Biochemist: The target is an extracellular membrane CFEM domain-containing protein from Arthrodermataceae: MRLHLVFALGLLPTTLTAAELYHKHDDQALASCSIPKRDNCDFYLSCLEAAVPCGREGYAIAYGDHYCHKFQSVLTRFSDQGKVWLSNAMYCLQEKLVPYATGQNQASCKAIQKYAFATHPSCYLDNGLCTLPPSDWLAILETVGTEGLFGSIDALIATLEAAGVCIDFYIWLIRNEFIDKAERRISSKEL

The starting minibinder is: MIKFYEYSPEDQEALIRIAKIILEDKVREQGPRSGGYKRRLRKLLRDKMEMTEEDIERVFRNV

In silico complex, binder last:
Amino acid sequence: MRLHLVFALGLLPTTLTAAELYHKHDDQALASCSIPKRDNCDFYLSCLEAAVPCGREGYAIAYGDHYCHKFQSVLTRFSDQGKVWLSNAMYCLQEKLVPYATGQNQASCKAIQKYAFATHPSCYLDNGLCTLPPSDWLAILETVGTEGLFGSIDALIATLEAAGVCIDFYIWLIRNEFIDKAERRISSKEL
Amino acid sequence: MIKFYEYSPEDQEALIRIAKIILEDKVREQGPRSGGYKRRLRKLLRDKMEMTEEDIERVFRNV
Repeated sequence: MRLHLVFALGLLPTTLTAAELYHKHDDQALASCSIPKRDNCDFYLSCLEAAVPCGREGYAIAYGDHYCHKFQSVLTRFSDQGKVWLSNAMYCLQEKLVPYATGQNQASCKAIQKYAFATHPSCYLDNGLCTLPPSDWLAILETVGTEGLFGSIDALIATLEAAGVCIDFYIWLIRNEFIDKAERRISSKEL
Repeated sequence: MIKFYEYSPEDQEALIRIAKIILEDKVREQGPRSGGYKRRLRKLLRDKMEMTEEDIERVFRNV
């Protein structure tokens, strides 16, 4: 085949290719909710909330989508290591919720929220939370608040004990103040 | 335990801010009864982190 095909490629209307890509994009946007997109927040509204409508106070809207976008807005505060951790942690959180988004598992909105927060410690720790410098810890804390970190205190403590050493200051705060504070705040809010 | 001054200047600032956020939450929760917690946190920062009184006061200032 000679150079004639090269000239034909230059004449192919990208608008036809764009129309085909446009349709493919729509199909990919409606594609399986079983594989969340990395570094993307669409899973929470387009998959989880769509499958299990919990409303503005449910996990998908009030926590998942909210904090996913908030982390993206402050990404420049993270070290290179922290950016990798954030990408992996956010993907982990979404992947844990896939069974509810696909209908494989069914539960009440309250049960989904409880489960979702219970996955936070493992998603954070398994992706290297304990290896991050204090500046990345500060960015996480200011983004999710103490309540976001406290979602499943018992599971976090058990995971830290099983995983071994975190930074000494953070572990000491958890064992002496963090647990006690979270339990009291939960009780106080119920009263 | 890694001592406070073994951290970089940026991480030292982060540690002070983290401690202050946690202290503010505790003070909000306990109100006037937070004196015991304040004494324990100050002792931890002094004895375990080996912070100077000047840097410890940065945690407690306006709280």

Structural biologist: All structures and outcomes here come from computational prediction, not from measurement.

Biochemist: What does D11N do to the binder?

Structural biologist: D11, in the first helix, rests against target P134 and hydrogen-bonds to S135, including its backbone. The substitution is predicted to be neutral. Asparagine keeps those contacts, suggesting that the charge is dispensable. The starting design remains our template.

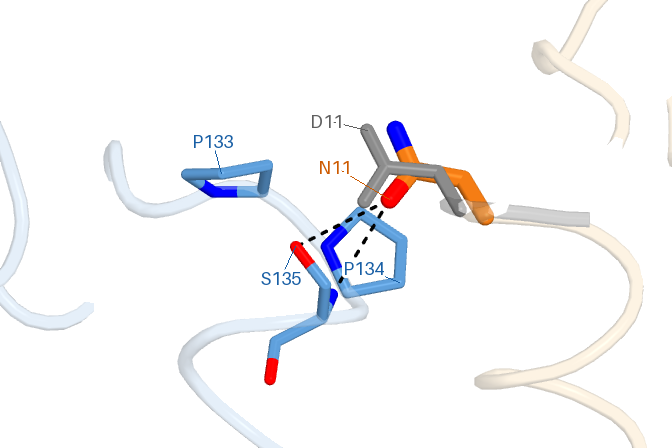
D11N beside target P133, P134 and S135, with the old side chain gray, the new one orange and target residues blue. Each close-up shows one of several predicted models, with close polar atoms joined by dashes; a bond that most other predictions lack is treated as absent in the text.

Biochemist: What about I18Y with I22A?

Structural biologist: Binder I18 sits against target W137, L138 and L141, and I22 against target L173. The modelled interaction gets much weaker, with no reliable placement of the binder. Tyrosine may crowd this hydrophobic patch while alanine leaves a gap, but their effects cannot be separated.

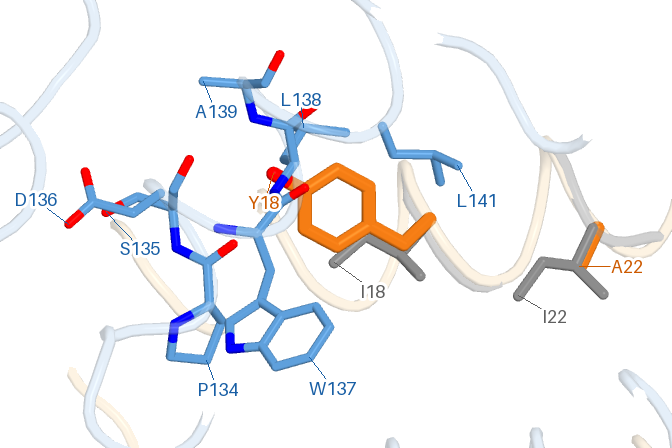
I18Y and I22A overlaid on the template's pose, near target W137, L138 and L141.

Biochemist: And I18A alone?

Structural biologist: This shortens the side chain covering target W137, L138 and L141, and is predicted to be highly deleterious. The binding arrangement becomes uncertain, probably because a methyl group cannot replace isoleucine's nonpolar packing.

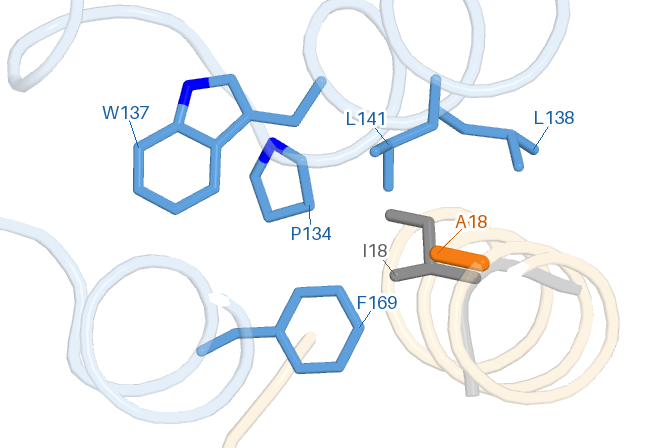
I18A among target W137, L138, L141 and F169.

Biochemist: How does E10L fare?

Structural biologist: Binder E10 touches target S135. The change is predicted to be harmless, without displacing the template. Leucine keeps that contact, so the acid seems unnecessary; elsewhere, binder D25 loses its hydrogen bond to target T146.

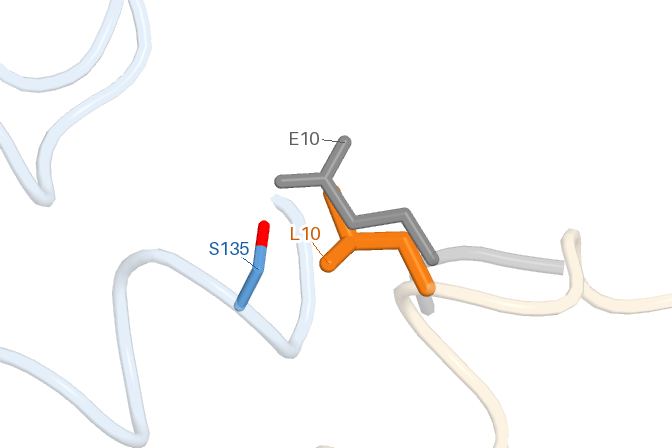
E10L next to target S135.

Biochemist: Suppose we combine A14L and R17L?

Structural biologist: A14 nestles against target P134, S135 and L138, and binder R17 also meets L138. The modelled interface deteriorates sharply, leaving no dependable contacts to read. Leucine may not fit alanine's space, although losing arginine could also matter.

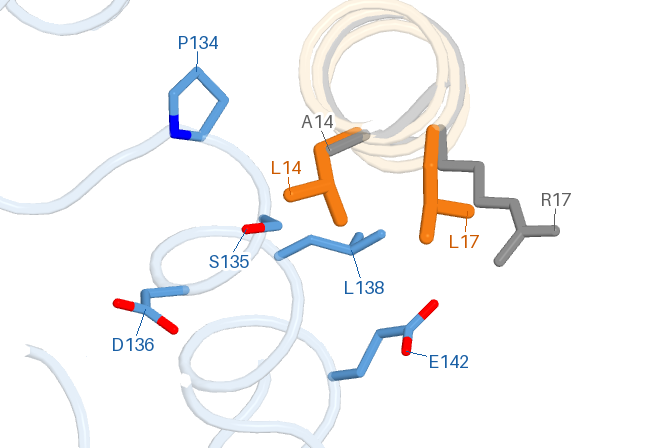
A14L and R17L on the template's pose, with target P134, S135, L138 and E142.

Biochemist: What happens with A14F and Y37N?

Structural biologist: A14 faces that same patch, while Y37, in the binder's second helix, leans on target E177. This variant is predicted to bind far more weakly, and its position is unresolved. Crowding by phenylalanine and loss of tyrosine's packing are both plausible causes.

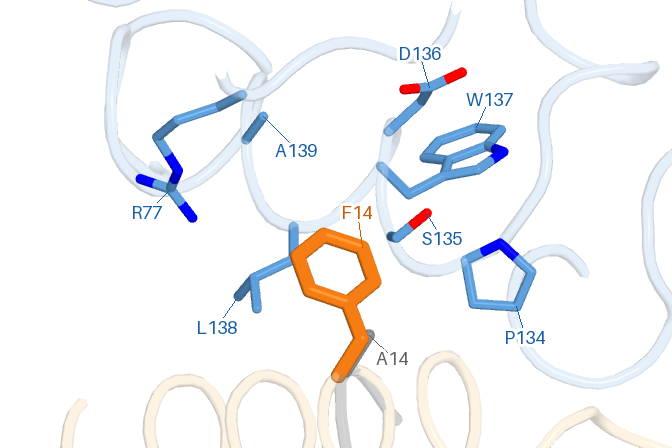
A14F on the template's pose, near target P134, S135 and L138.

Biochemist: And R17K together with I21K?

Structural biologist: R17 lies against target L138; I21 only grazes target L138, L141 and E142. The pair is predicted to be very harmful, and no convincing complex emerges. Placing a charge beside those leucines may be costly, though neither substitution is tested alone.

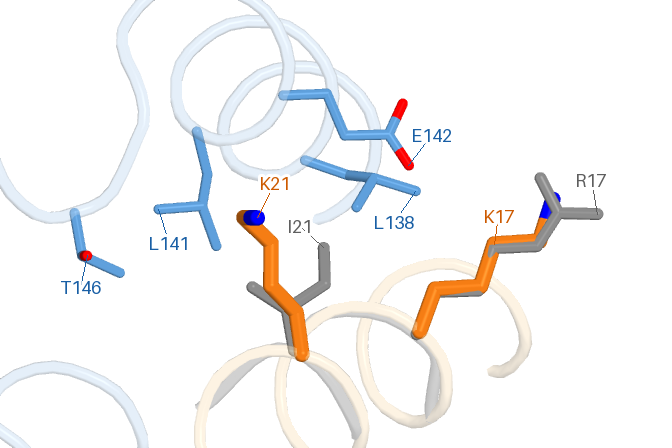
R17K and I21K on the template's pose, beside target L138, L141 and E142.

Biochemist: What does Q30Y change?

Structural biologist: Binder Q30 just brushes target R184. The modelled interaction stays about the same, so we keep the template. Tyrosine finds no lasting partner, suggesting a peripheral position. Binder D25 again loses its hydrogen bond to target T146 without evident cost.

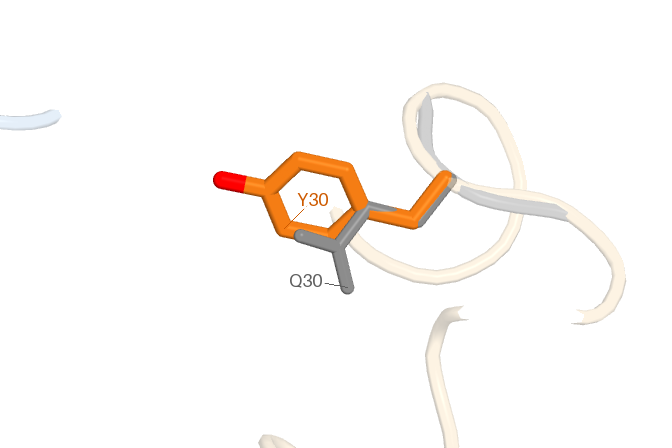
Q30Y, with the earlier binder overlaid on the new pose.

Biochemist: How about A14V plus K26D?

Structural biologist: A14 adjoins target P134, S135 and L138. Binder K26 forms a salt bridge with target D180, close to the like-charged R184. This step is predicted to be deleterious, with an uncertain binding mode. Branched valine may be too wide, or aspartate may repel D180.

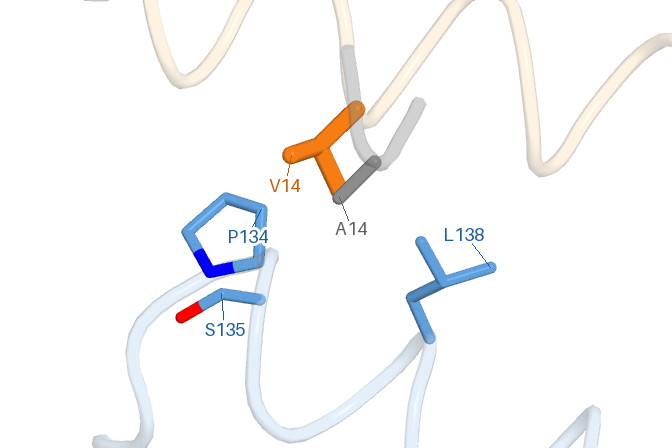
A14V against target P134, S135 and L138.

Biochemist: What comes of D11M?

Structural biologist: The template's aspartate touches target P134 and hydrogen-bonds to S135. With methionine, the modelled interaction gets much weaker and the binder cannot be placed reliably. Since asparagine is tolerated, the likely problem is losing a compact hydrogen-bonding side chain.

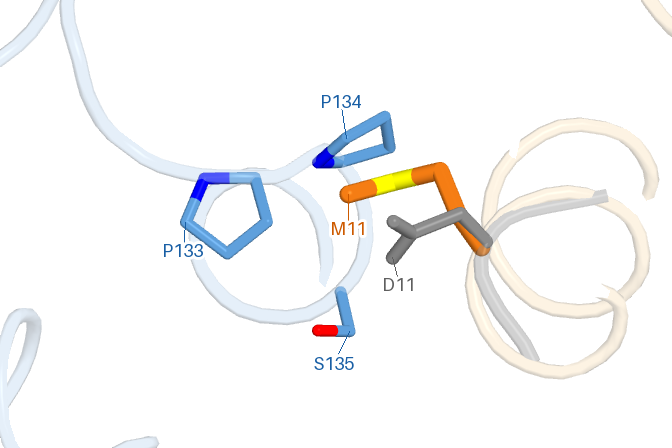
D11M on the template's pose, by target P133, P134 and S135.

Biochemist: And A14M with E29I?

Structural biologist: A14 sits by target P134, S135 and L138, and binder E29 reaches target R184. The modelled interface deteriorates badly, giving no trustworthy geometry. Every variant enlarging A14 fares poorly, which suggests limited room, but each carries another substitution too.

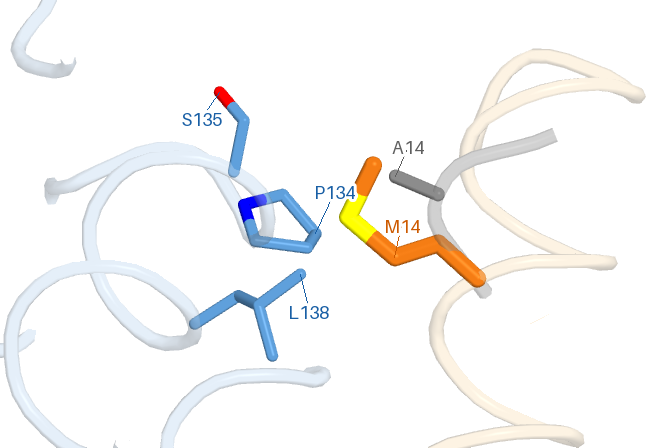
A14M facing target P134, S135 and L138.

Biochemist: What is the effect of I22R?

Structural biologist: I22, on the binder's first helix, contacts target L173. The variant is predicted to bind more tightly and becomes the template. Arginine retains L173, lies against and hydrogen-bonds to target T146, and forms a salt bridge with E177. The binder also shifts: its I18 meets target F169, its Y37 meets target W172, and its R40 hydrogen-bonds to target N176. Longer reach and the new seating may both contribute.

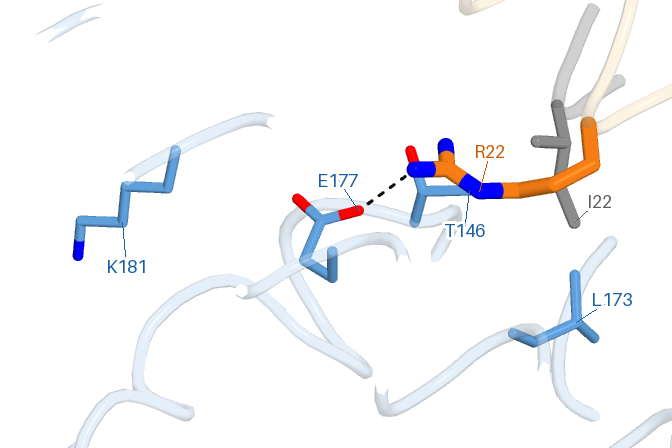
I22R among target T146, L173, E177 and K181.

Biochemist: On that template, what does D55S do?

Structural biologist: D55, in the binder's third helix, has no persistent target contact. The substitution is predicted to be harmful. Serine has none either, while target R184 loses its salt bridge with binder E29 and its proximity to binder K26. Direct contacts do not explain this; the effect may pass through the binder's fold.

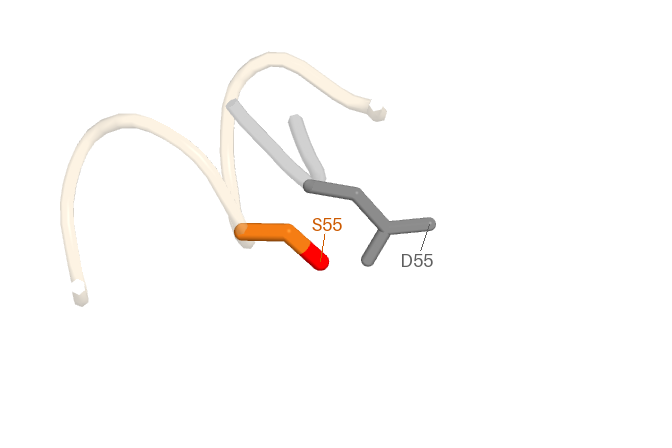
D55S, with no target residue close enough to show.

Biochemist: And D55S combined with R58Q?

Structural biologist: Both original residues lie in the third helix without steadily touching the target. Together the substitutions are predicted to be strongly deleterious, and the complex is poorly defined. Interface contacts offer no explanation.

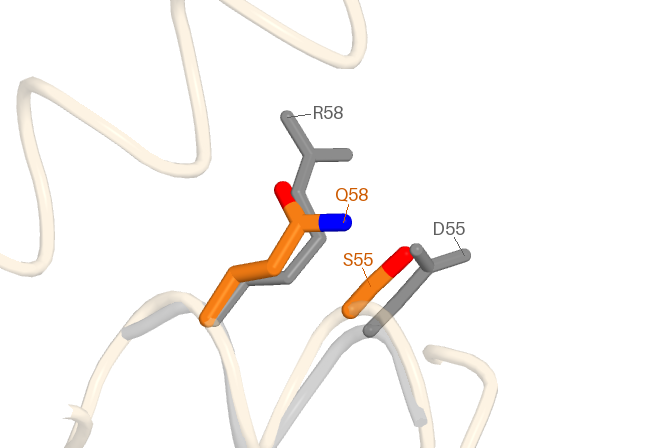
D55S and R58Q overlaid on the template's pose.

Biochemist: What about R22F with R58Q?

Structural biologist: R22 engages target T146, L173 and E177, whereas binder R58 has no regular target partner. The modelled interaction gets much stronger, and both substitutions enter the template. Phenylalanine gives up the salt bridge but packs against target W137, L141, T146 and L173; binder Q58 stays off the interface. An aromatic ring covering this largely hydrophobic surface is the likeliest reason, though R22F is not tested alone.

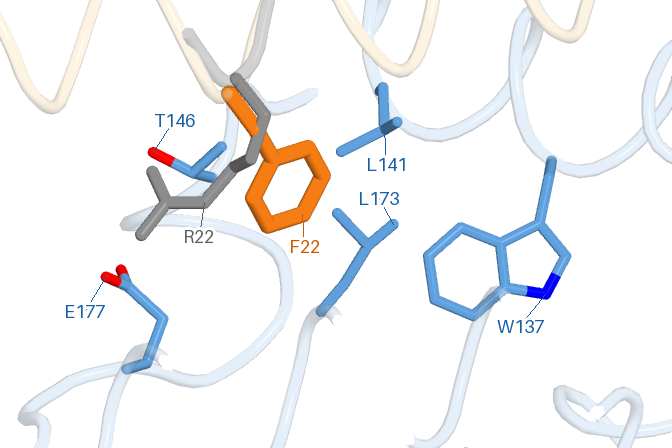
R22F beside target W137, L141, T146, L173 and E177.

Biochemist: How do M1Y and R40Y fare?

Structural biologist: Binder M1 touches target D168 and makes a backbone hydrogen bond to it. Binder R40 lies on target W172, hydrogen-bonds to N176 and pairs with the charge of D180. The variant is predicted to bind much more weakly. Neither tyrosine holds a contact, and those losses probably outweigh any relief as binder E29 parts from the like-charged target E177.

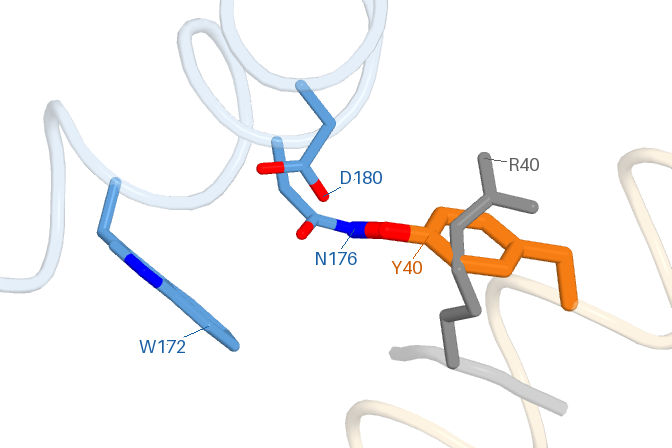
R40Y near target W172, N176 and D180.

Biochemist: And R40V with L44F?

Structural biologist: In the binder's second helix, R40 engages target W172, N176 and D180, and L44 covers target F169 and W172. The pair is predicted to be neutral, so the template stands. Valine keeps only W172, while phenylalanine keeps both aromatic partners. Elsewhere, binder F22 gains target F150, and binder E29 approaches the like-charged target D180. Added packing may offset the lost polar contacts.

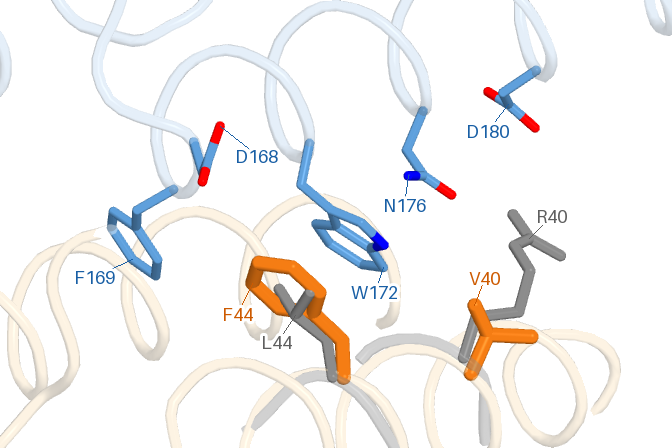
R40V and L44F with target F169, W172, N176 and D180.

Biochemist: Which design ranks highest overall?

Structural biologist: The one differing from the start by I22F and R58Q, which is predicted to bind far more tightly, with a confidently modelled interface: MIKFYEYSPEDQEALIRIAKIFLEDKVREQGPRSGGYKRRLRKLLRDKMEMTEEDIEQVFRNV

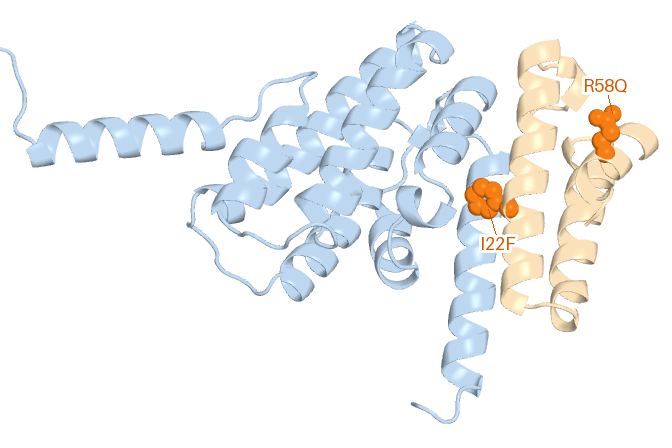
The whole final complex, target pale blue and binder pale orange, with I22F and R58Q as orange spheres.

Biochemist: What does this target want from a binder?

Structural biologist: The predictions favor a hydrophobic core contact from the first helix, with binder I18 and F22 covering target W137, L138, L141, F169 and L173. At position 22, arginine ranks above isoleucine, and phenylalanine, accompanied by R58Q, ranks higher still. They also favor aspartate or asparagine at 11 to hydrogen-bond with target S135, and apparently a small residue at 14.

On the second helix, leucine or phenylalanine at 44 suits target F169 and W172. Arginine at 40 adds polar contacts, although valine is tolerated alongside L44F. Binder positions 10 and 30 appear more permissive.

The predictions argue against trimming binder I18, putting methionine at 11 or replacing D55 with serine, even though it lies off the interface. With less certainty, because those substitutions come in pairs, they also disfavor bulk at 14, lysine at 21 and tyrosines at 1 and 40.